# Exploring a minibinder for glucosamine 6-phosphate N-acetyltransferase

The surface this binder covers combines an exposed β-strand edge, a neighbouring helix and nearby loops, with hydrophobic side chains set among arginines and lysines. It belongs to glucosamine 6-phosphate N-acetyltransferase from Strongyloidea, and the 69-residue minibinder meets it mainly with its first helix and first strand.

Target sequence: MFNPELLTPEVVGQVQNGFLVRPLKISDYDNGFLDVLAQLTTVGEISREAFEERFRSMSMTRPLAYYVVVVEDLSNGRVVGAATLVIEWKFIHQAGCRGRVEDVVVDKEMRGRKMGALLNRILVALAKQILRS

Starting binder: RDFLDVAYEDLLPFMKIFEPLEAEGPVRLRTEISRTSLVSTMVLEDGSTITLSVWKDDNGNIHARTERN

Computed backbone of the complex, before any changes:
Amino acid sequence: MFNPELLTPEVVGQVQNGFLVRPLKISDYDNGFLDVLAQLTTVGEISREAFEERFRSMSMTRPLAYYVVVVEDLSNGRVVGAATLVIEWKFIHQAGCRGRVEDVVVDKEMRGRKMGALLNRILVALAKQILRS
Amino acid sequence: RDFLDVAYEDLLPFMKIFEPLEAEGPVRLRTEISRTSLVSTMVLEDGSTITLSVWKDDNGNIHARTERN
């Protein structure tokens, strides 16, 4: 979804062994992303075409407004957590901006590992870098 | 100096209020960050909210406020 080089070691910090934090990939339609997201709220039935259209629409915002990050379980390649950073570009404060971290969800079998806190920390750190620039 | 220079590690003691609630189910946590502050809101199962606001004063001291609505 976005340049993975933005997820620097400073932004990501420590991640539990066997897990990877990365941008959402278009192939994550097949890796359980929507199944994890459905644990948070109503997702409904989303076709591959509708998912890919939404993915492209979000990734093509200028300036980039959407940063969807996932946790991948490296043992099976499945998504086990997700969160979204939205950058709200504003006119107030001399055309300033605000970061909003939302849609934080962790697969119920992975709860108790503090992955939600990890995702929130990483996206706050990413937002701090974006807002500073 | 603005709030963006505050290290996340200095925010962790304040964010602890959400840890017990996070373990009970899907996380309904929203965090807003700007040049002036961080505001985190968690929606509880009963529909009430807990809001944590954190900011830095002119002397560089970190302040926090918790509200339940």

All structures and outcomes here are computed predictions, untested in the lab. Each variant makes substitutions in the incumbent, the best binder so far, and is compared with it.

## V6->D + A7->W + T31->I

In the binder's first helix, V6 makes a backbone hydrogen bond to target K128, which A7 grazes. Binder T31 pairs backbones with target V101 and hydrogen-bonds to target N120. Does this variant have better predicted affinity than the starting design?

Prediction: No, poorer affinity is expected.

No reliable bound structure emerges, so the cause is unclear. Isoleucine lacks threonine's hydroxyl, but any of the three substitutions could be responsible. The starting design stays.

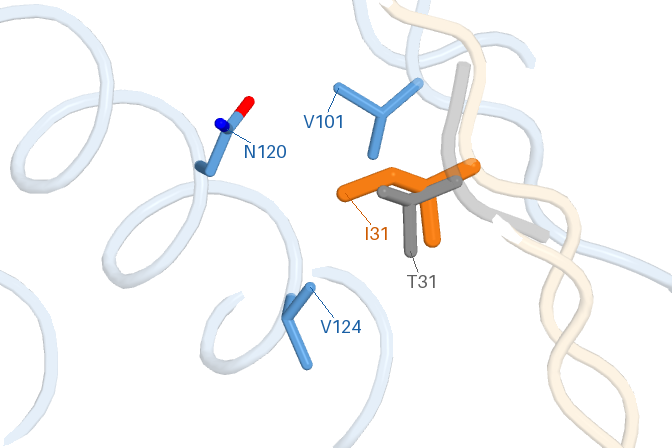
T31->I near target V101, N120 and V124, with the old side chain gray, the new one orange and target residues blue. Here and below, any dashes link polar atoms that lie close in one sampled model; the text counts only contacts that most of the models share.

## F18->Y

Binder F18, in the first helix, has no lasting contact with the target. Is the F18->Y variant expected to bind worse?

Prediction: No, far better in the model.

The tyrosine hydrogen-bonds to target N120, so its added hydroxyl may help seat the helix. Other contacts shift too: binder L29 picks up target V104, while binder P26 loosens from target R111. This variant becomes the incumbent.

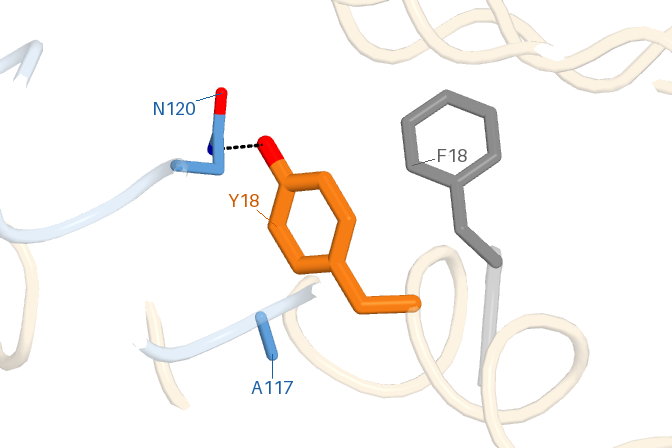
F18->Y beside target A117 and N120.

## L4->D + S34->L + R35->M

The binder's helical L4 rests against target L131 and R132. Its first-strand S34 brushes L131, and its loop residue R35 hydrogen-bonds to that leucine's backbone. Would swapping the incumbent for this variant improve our hit?

Prediction: No, it is a large setback.

Binder D4 loses touch with the target, although L34 reaches target R98 and M35 covers target L131 and R132. Losing the leucine's hydrophobic contact plausibly outweighs these gains, but the substitutions are not tested separately. None is kept.

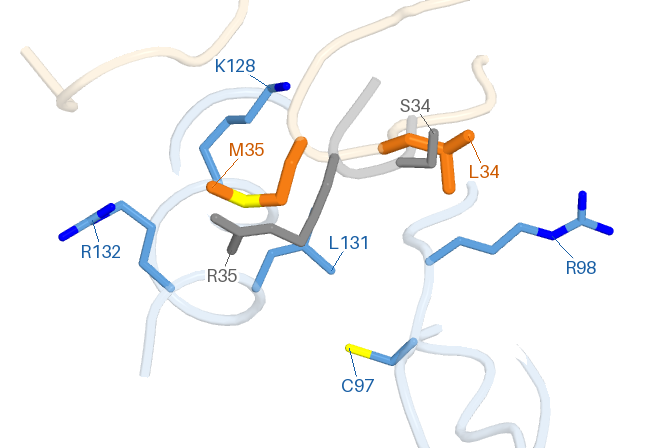
R35->M and S34->L with target C97, R98, K128, L131 and R132.

## P26->T

P26 sits in a binder loop, only skimming target Q39 and R111. If we make P26->T, do we lose affinity?

Prediction: Yes, computed affinity falls.

Threonine still skims target R111, so the contacts explain little. Proline restricts the backbone and may hold this loop in a useful shape. P26 stays.

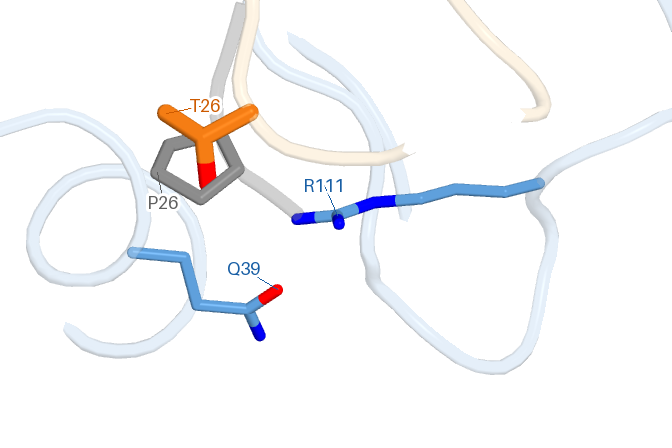
P26->T near target Q39 and R111.

## E32->D + S34->T + R35->E

On the binder's first strand, E32 lies against target R100 and S34 grazes target L131, whose backbone hydrogen-bonds with binder R35. Is binding increased, decreased or unchanged by these substitutions?

Prediction: Modelled binding is increased.

Binder D32 forms a salt bridge with target R98, and T34 settles against the same arginine, while E35 keeps only a faint contact with target L131. Engaging R98 with both charge and packing may explain the gain, though no single substitution can claim it. All three carry forward.

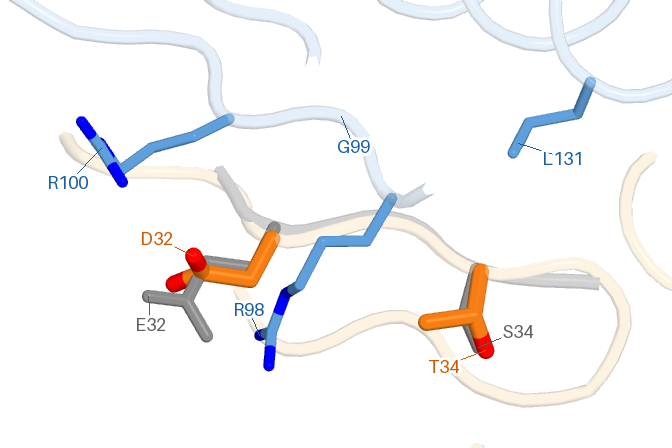
E32->D and S34->T with target R98, G99, R100 and L131.

## E22->F

Late in the binder's first helix, E22 now just brushes target R111 and G112. Is binding impaired by E22->F?

Prediction: Yes, computed binding is severely impaired.

Phenylalanine lies against target V104, G116 and A117, and binder E19 gains a salt bridge to target K114. These added contacts do not explain the loss; perhaps an acid suits the nearby basic loop better than a bulky ring. E22 stays.

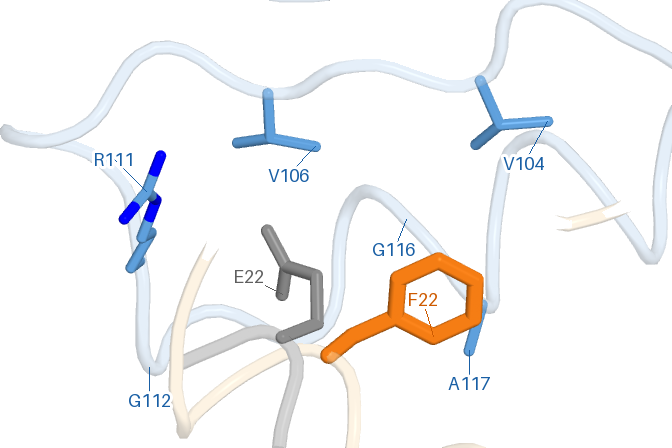
E22->F among target V104, V106, R111, G112, G116 and A117.

## I33->F

Binder I33 pairs its strand backbone with target G99 and nestles against target V124 and L131. Does I33->F give better predicted affinity than the incumbent has?

Prediction: No, poorer affinity is expected.

The backbone pairing survives, but the ring meets target L85 and A127 instead of V124 and L131. The smaller, β-branched isoleucine probably fits better between the target's strand and helix, and it is retained.

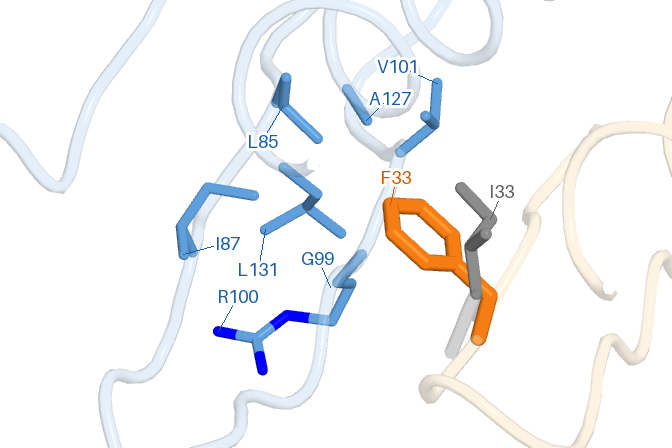
I33->F with target L85, I87, G99, R100, V101, A127 and L131.

## L4->W + Y8->P

Both positions lie in the binder's first helix, where L4 contacts target K128 and L131, and Y8 contacts target V124. Is this variant going to bind worse?

Prediction: Yes, it is expected to bind worse.

Tryptophan meets target V124 and K128 but leaves L131, and proline makes no steady contact. Proline also lacks the backbone NH that helices use for hydrogen bonding, so either substitution could be at fault. Both are dropped.

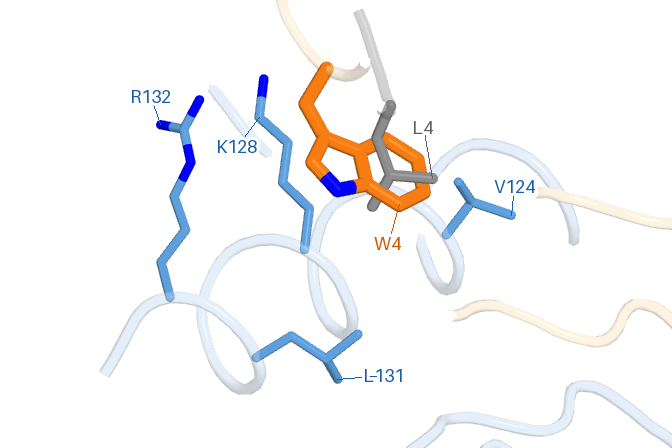
L4->W near target V124, K128, L131 and R132.

## D2->N + R30->K

Binder D2, in the opening loop, has no stable target contact. On the first strand, R30 leans on target R100 despite their shared positive charge. Would this variant improve on the incumbent?

Prediction: No, it is a major setback.

Asparagine remains out of contact, while lysine shifts to target E102. Losing the contact with R100 could matter, as could removing a negative charge from a binder facing a basic surface. The incumbent stands.

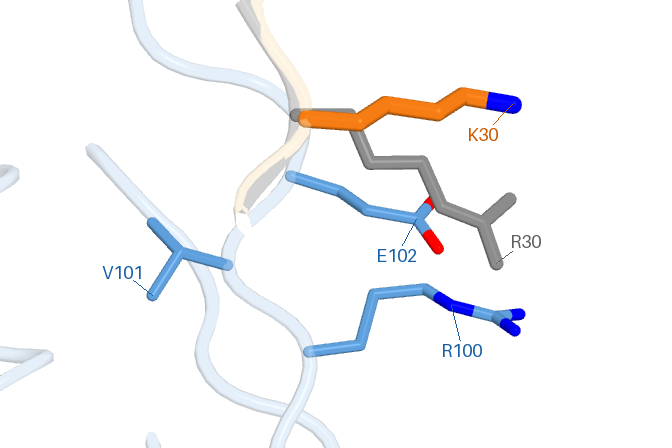
R30->K beside target R100, V101 and E102.

## Y18->H

In the incumbent, the binder's helical Y18 rests on target A117. If we make Y18->H, do we lose affinity?

Prediction: Yes, modelled affinity falls sharply.

Histidine contacts target G116 instead. Since phenylalanine also fares much worse here, the position seems to want tyrosine's combination of reach and a polar tip. Y18 stays.

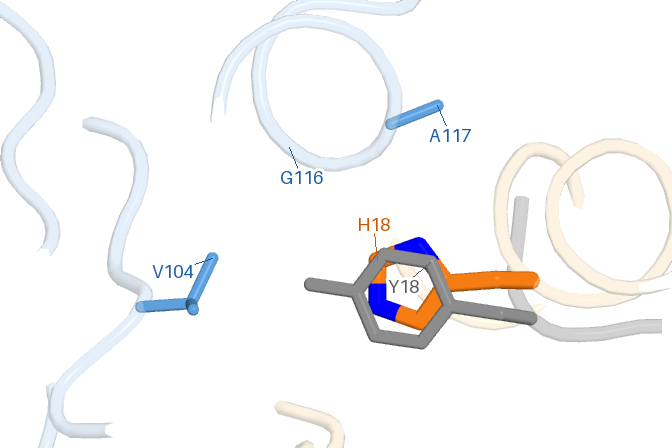
Y18->H near target V104, G116 and A117.

## R30->Q

Binder R30 lies against target R100, bringing two positive charges together. Does R30->Q leave binding increased, decreased or unchanged?

Prediction: Computed binding is essentially unchanged.

Neutral glutamine keeps the contact with R100, which the lysine variant loses. That suggests packing matters more here than charge. The incumbent keeps R30.

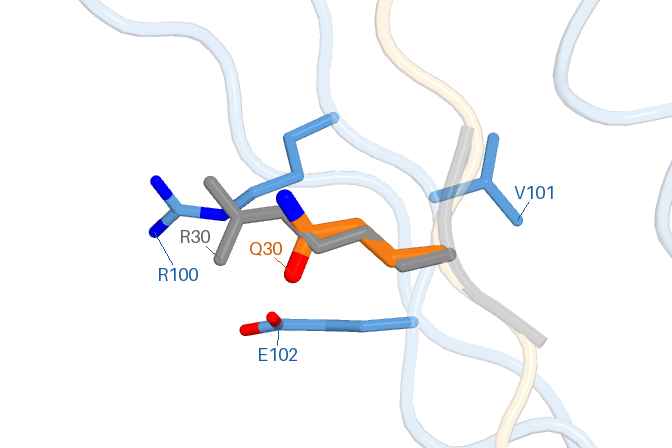
R30->Q beside target R100, V101 and E102.

## A23->Y + L29->H + D32->W

The binder's helical A23 grazes target R111. On its first strand, L29 contacts target V104 and N120, and D32 forms the salt bridge to target R98. Is binding impaired by replacing all three?

Prediction: Yes, modelled binding is greatly impaired.

Tyrosine finds no steady partner, histidine puts a polar ring against leucine's former neighbours, and tryptophan lies on target R98 and R100 without the salt bridge. The lost charge pair and reduced hydrophobicity at position 29 are both plausible causes. None carries forward.

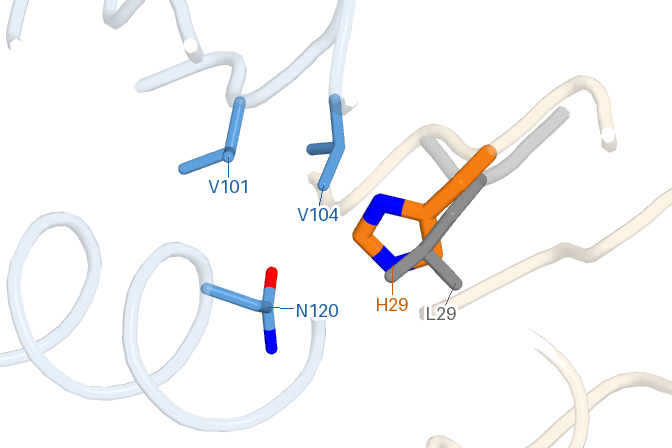
L29->H with target V101, V104 and N120.

## Y8->V + T49->S

Binder Y8 sits against target V124, while T49, on the binder's third strand, has no steady target contact. Does this pair of substitutions give better predicted affinity than the incumbent has?

Prediction: Yes, better affinity is expected.

Valine only brushes target V124 and K128, and serine stays out of contact. However, binder L11 and T31 now reach V124 as I33 leaves it. A smaller residue at position 8 may let its neighbours settle in, though T49->S could contribute. Both join the incumbent.

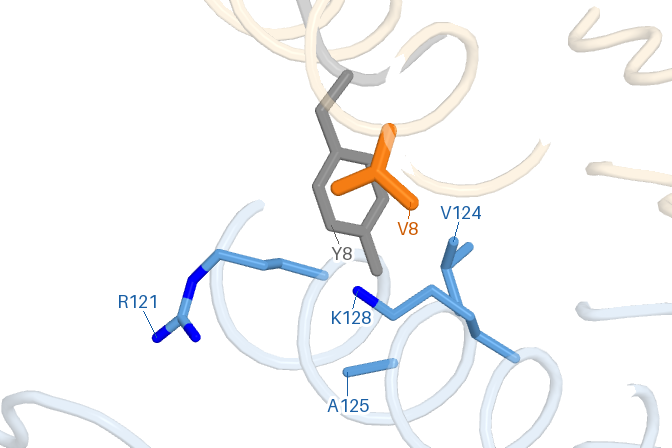
Y8->V near target R121, V124, A125 and K128.

## L44->K

L44, on the binder's second strand, makes no persistent target contact. Is the L44->K variant going to bind worse?

Prediction: Yes, worse binding is expected.

Lysine makes none either, and a close approach between binder K16 and target K114 disappears, so the contacts do not account for the result. A charge replacing leucine may disturb the binder's own fold. L44 stays.

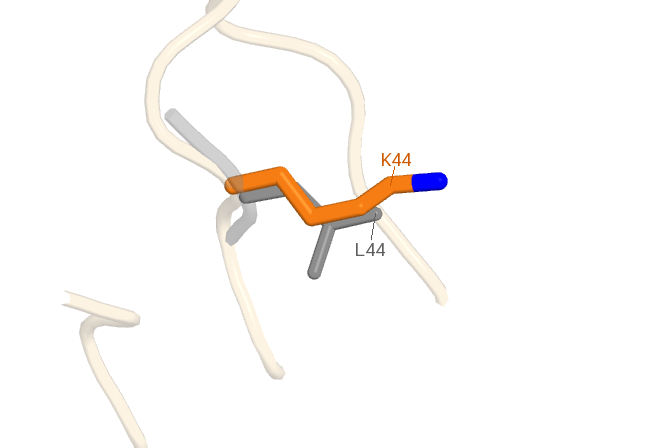
L44->K, with no target residue close enough to be drawn.

## D10->H

Binder D10 lies in the first helix without a steady target partner. Would swapping the incumbent for the D10->H variant improve our hit?

Prediction: No, it's a lateral change.

Histidine also stays clear of the target, which probably explains the tolerance. The incumbent is unchanged.

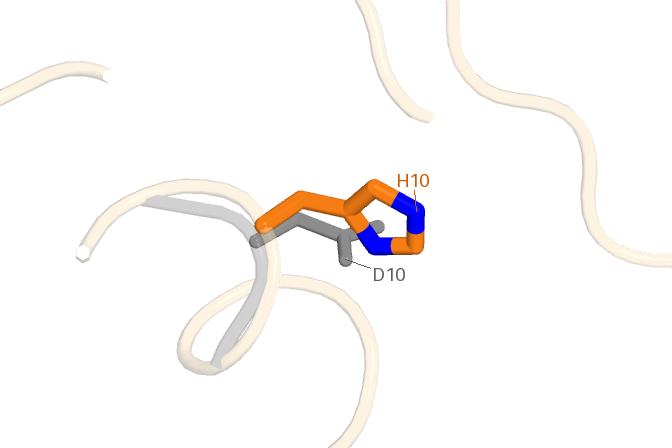
D10->H, with no target residue near enough to show.

## V8->Y + E24->K

In the binder's first helix, V8 lightly touches target V124 and K128, while E24 has no lasting contact. If we make both substitutions, do we lose affinity?

Prediction: Yes, computed affinity falls.

Tyrosine only grazes target R121, and lysine finds no partner. Binder D2 loses a salt bridge to target R132, and binder L4 comes away from target L131 and R132. This fits a preference for valine at position 8, though the charge reversal may also hurt. Neither is kept.

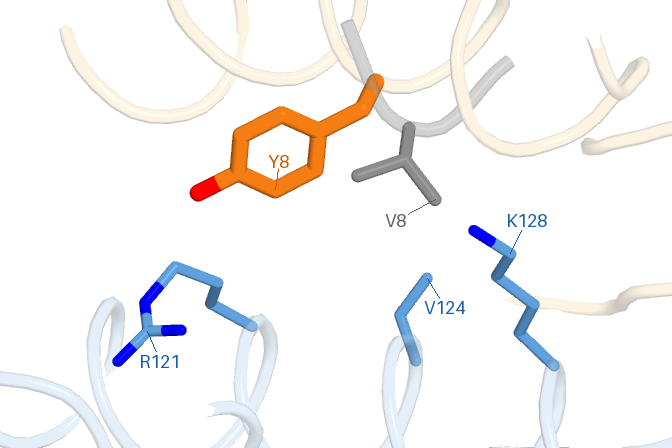
V8->Y near target R121, V124 and K128.

## The design with Y8->V + F18->Y + E32->D + S34->T + R35->E + T49->S

Best binder overall: RDFLDVAVEDLLPFMKIYEPLEAEGPVRLRTDITETSLVSTMVLEDGSSITLSVWKDDNGNIHARTERN

It is predicted to bind far better than the starting design, and its interface is modelled with confidence.

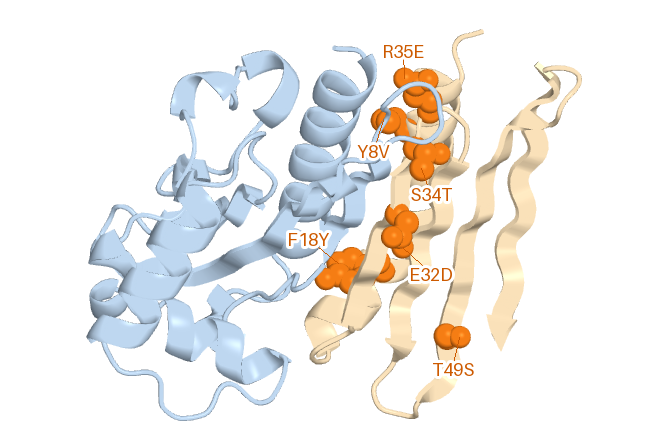
The final complex, with the target pale blue, the binder pale orange and side chains that differ from the start as orange spheres.

## What this target wants

The predictions favor a binder strand that pairs with the target's edge, T31 with target V101 and I33 with target G99. Isoleucine beats phenylalanine at position 33, and position 30 accepts arginine or glutamine against target R100. Acidic D32 and its neighbour T34, introduced together with E35, engage target R98.

On the binder's helix, tyrosine at 18 is the clearest single gain, although it ends up against target G116 and A117 without its earlier hydrogen bond to N120. Hydrophobic L4, L11 and M15 cover the target helix, with compact valine apparently preferred at 8. Binder D2 and D5 form salt bridges to target R132, and D5 also to target K128.

The predictions disfavor phenylalanine at binder position 22, histidine at 18, threonine for the loop proline at 26, and lysine at 44. Overall they favor snug hydrophobic side chains, with acids placed near the target's basic residues, over added bulk.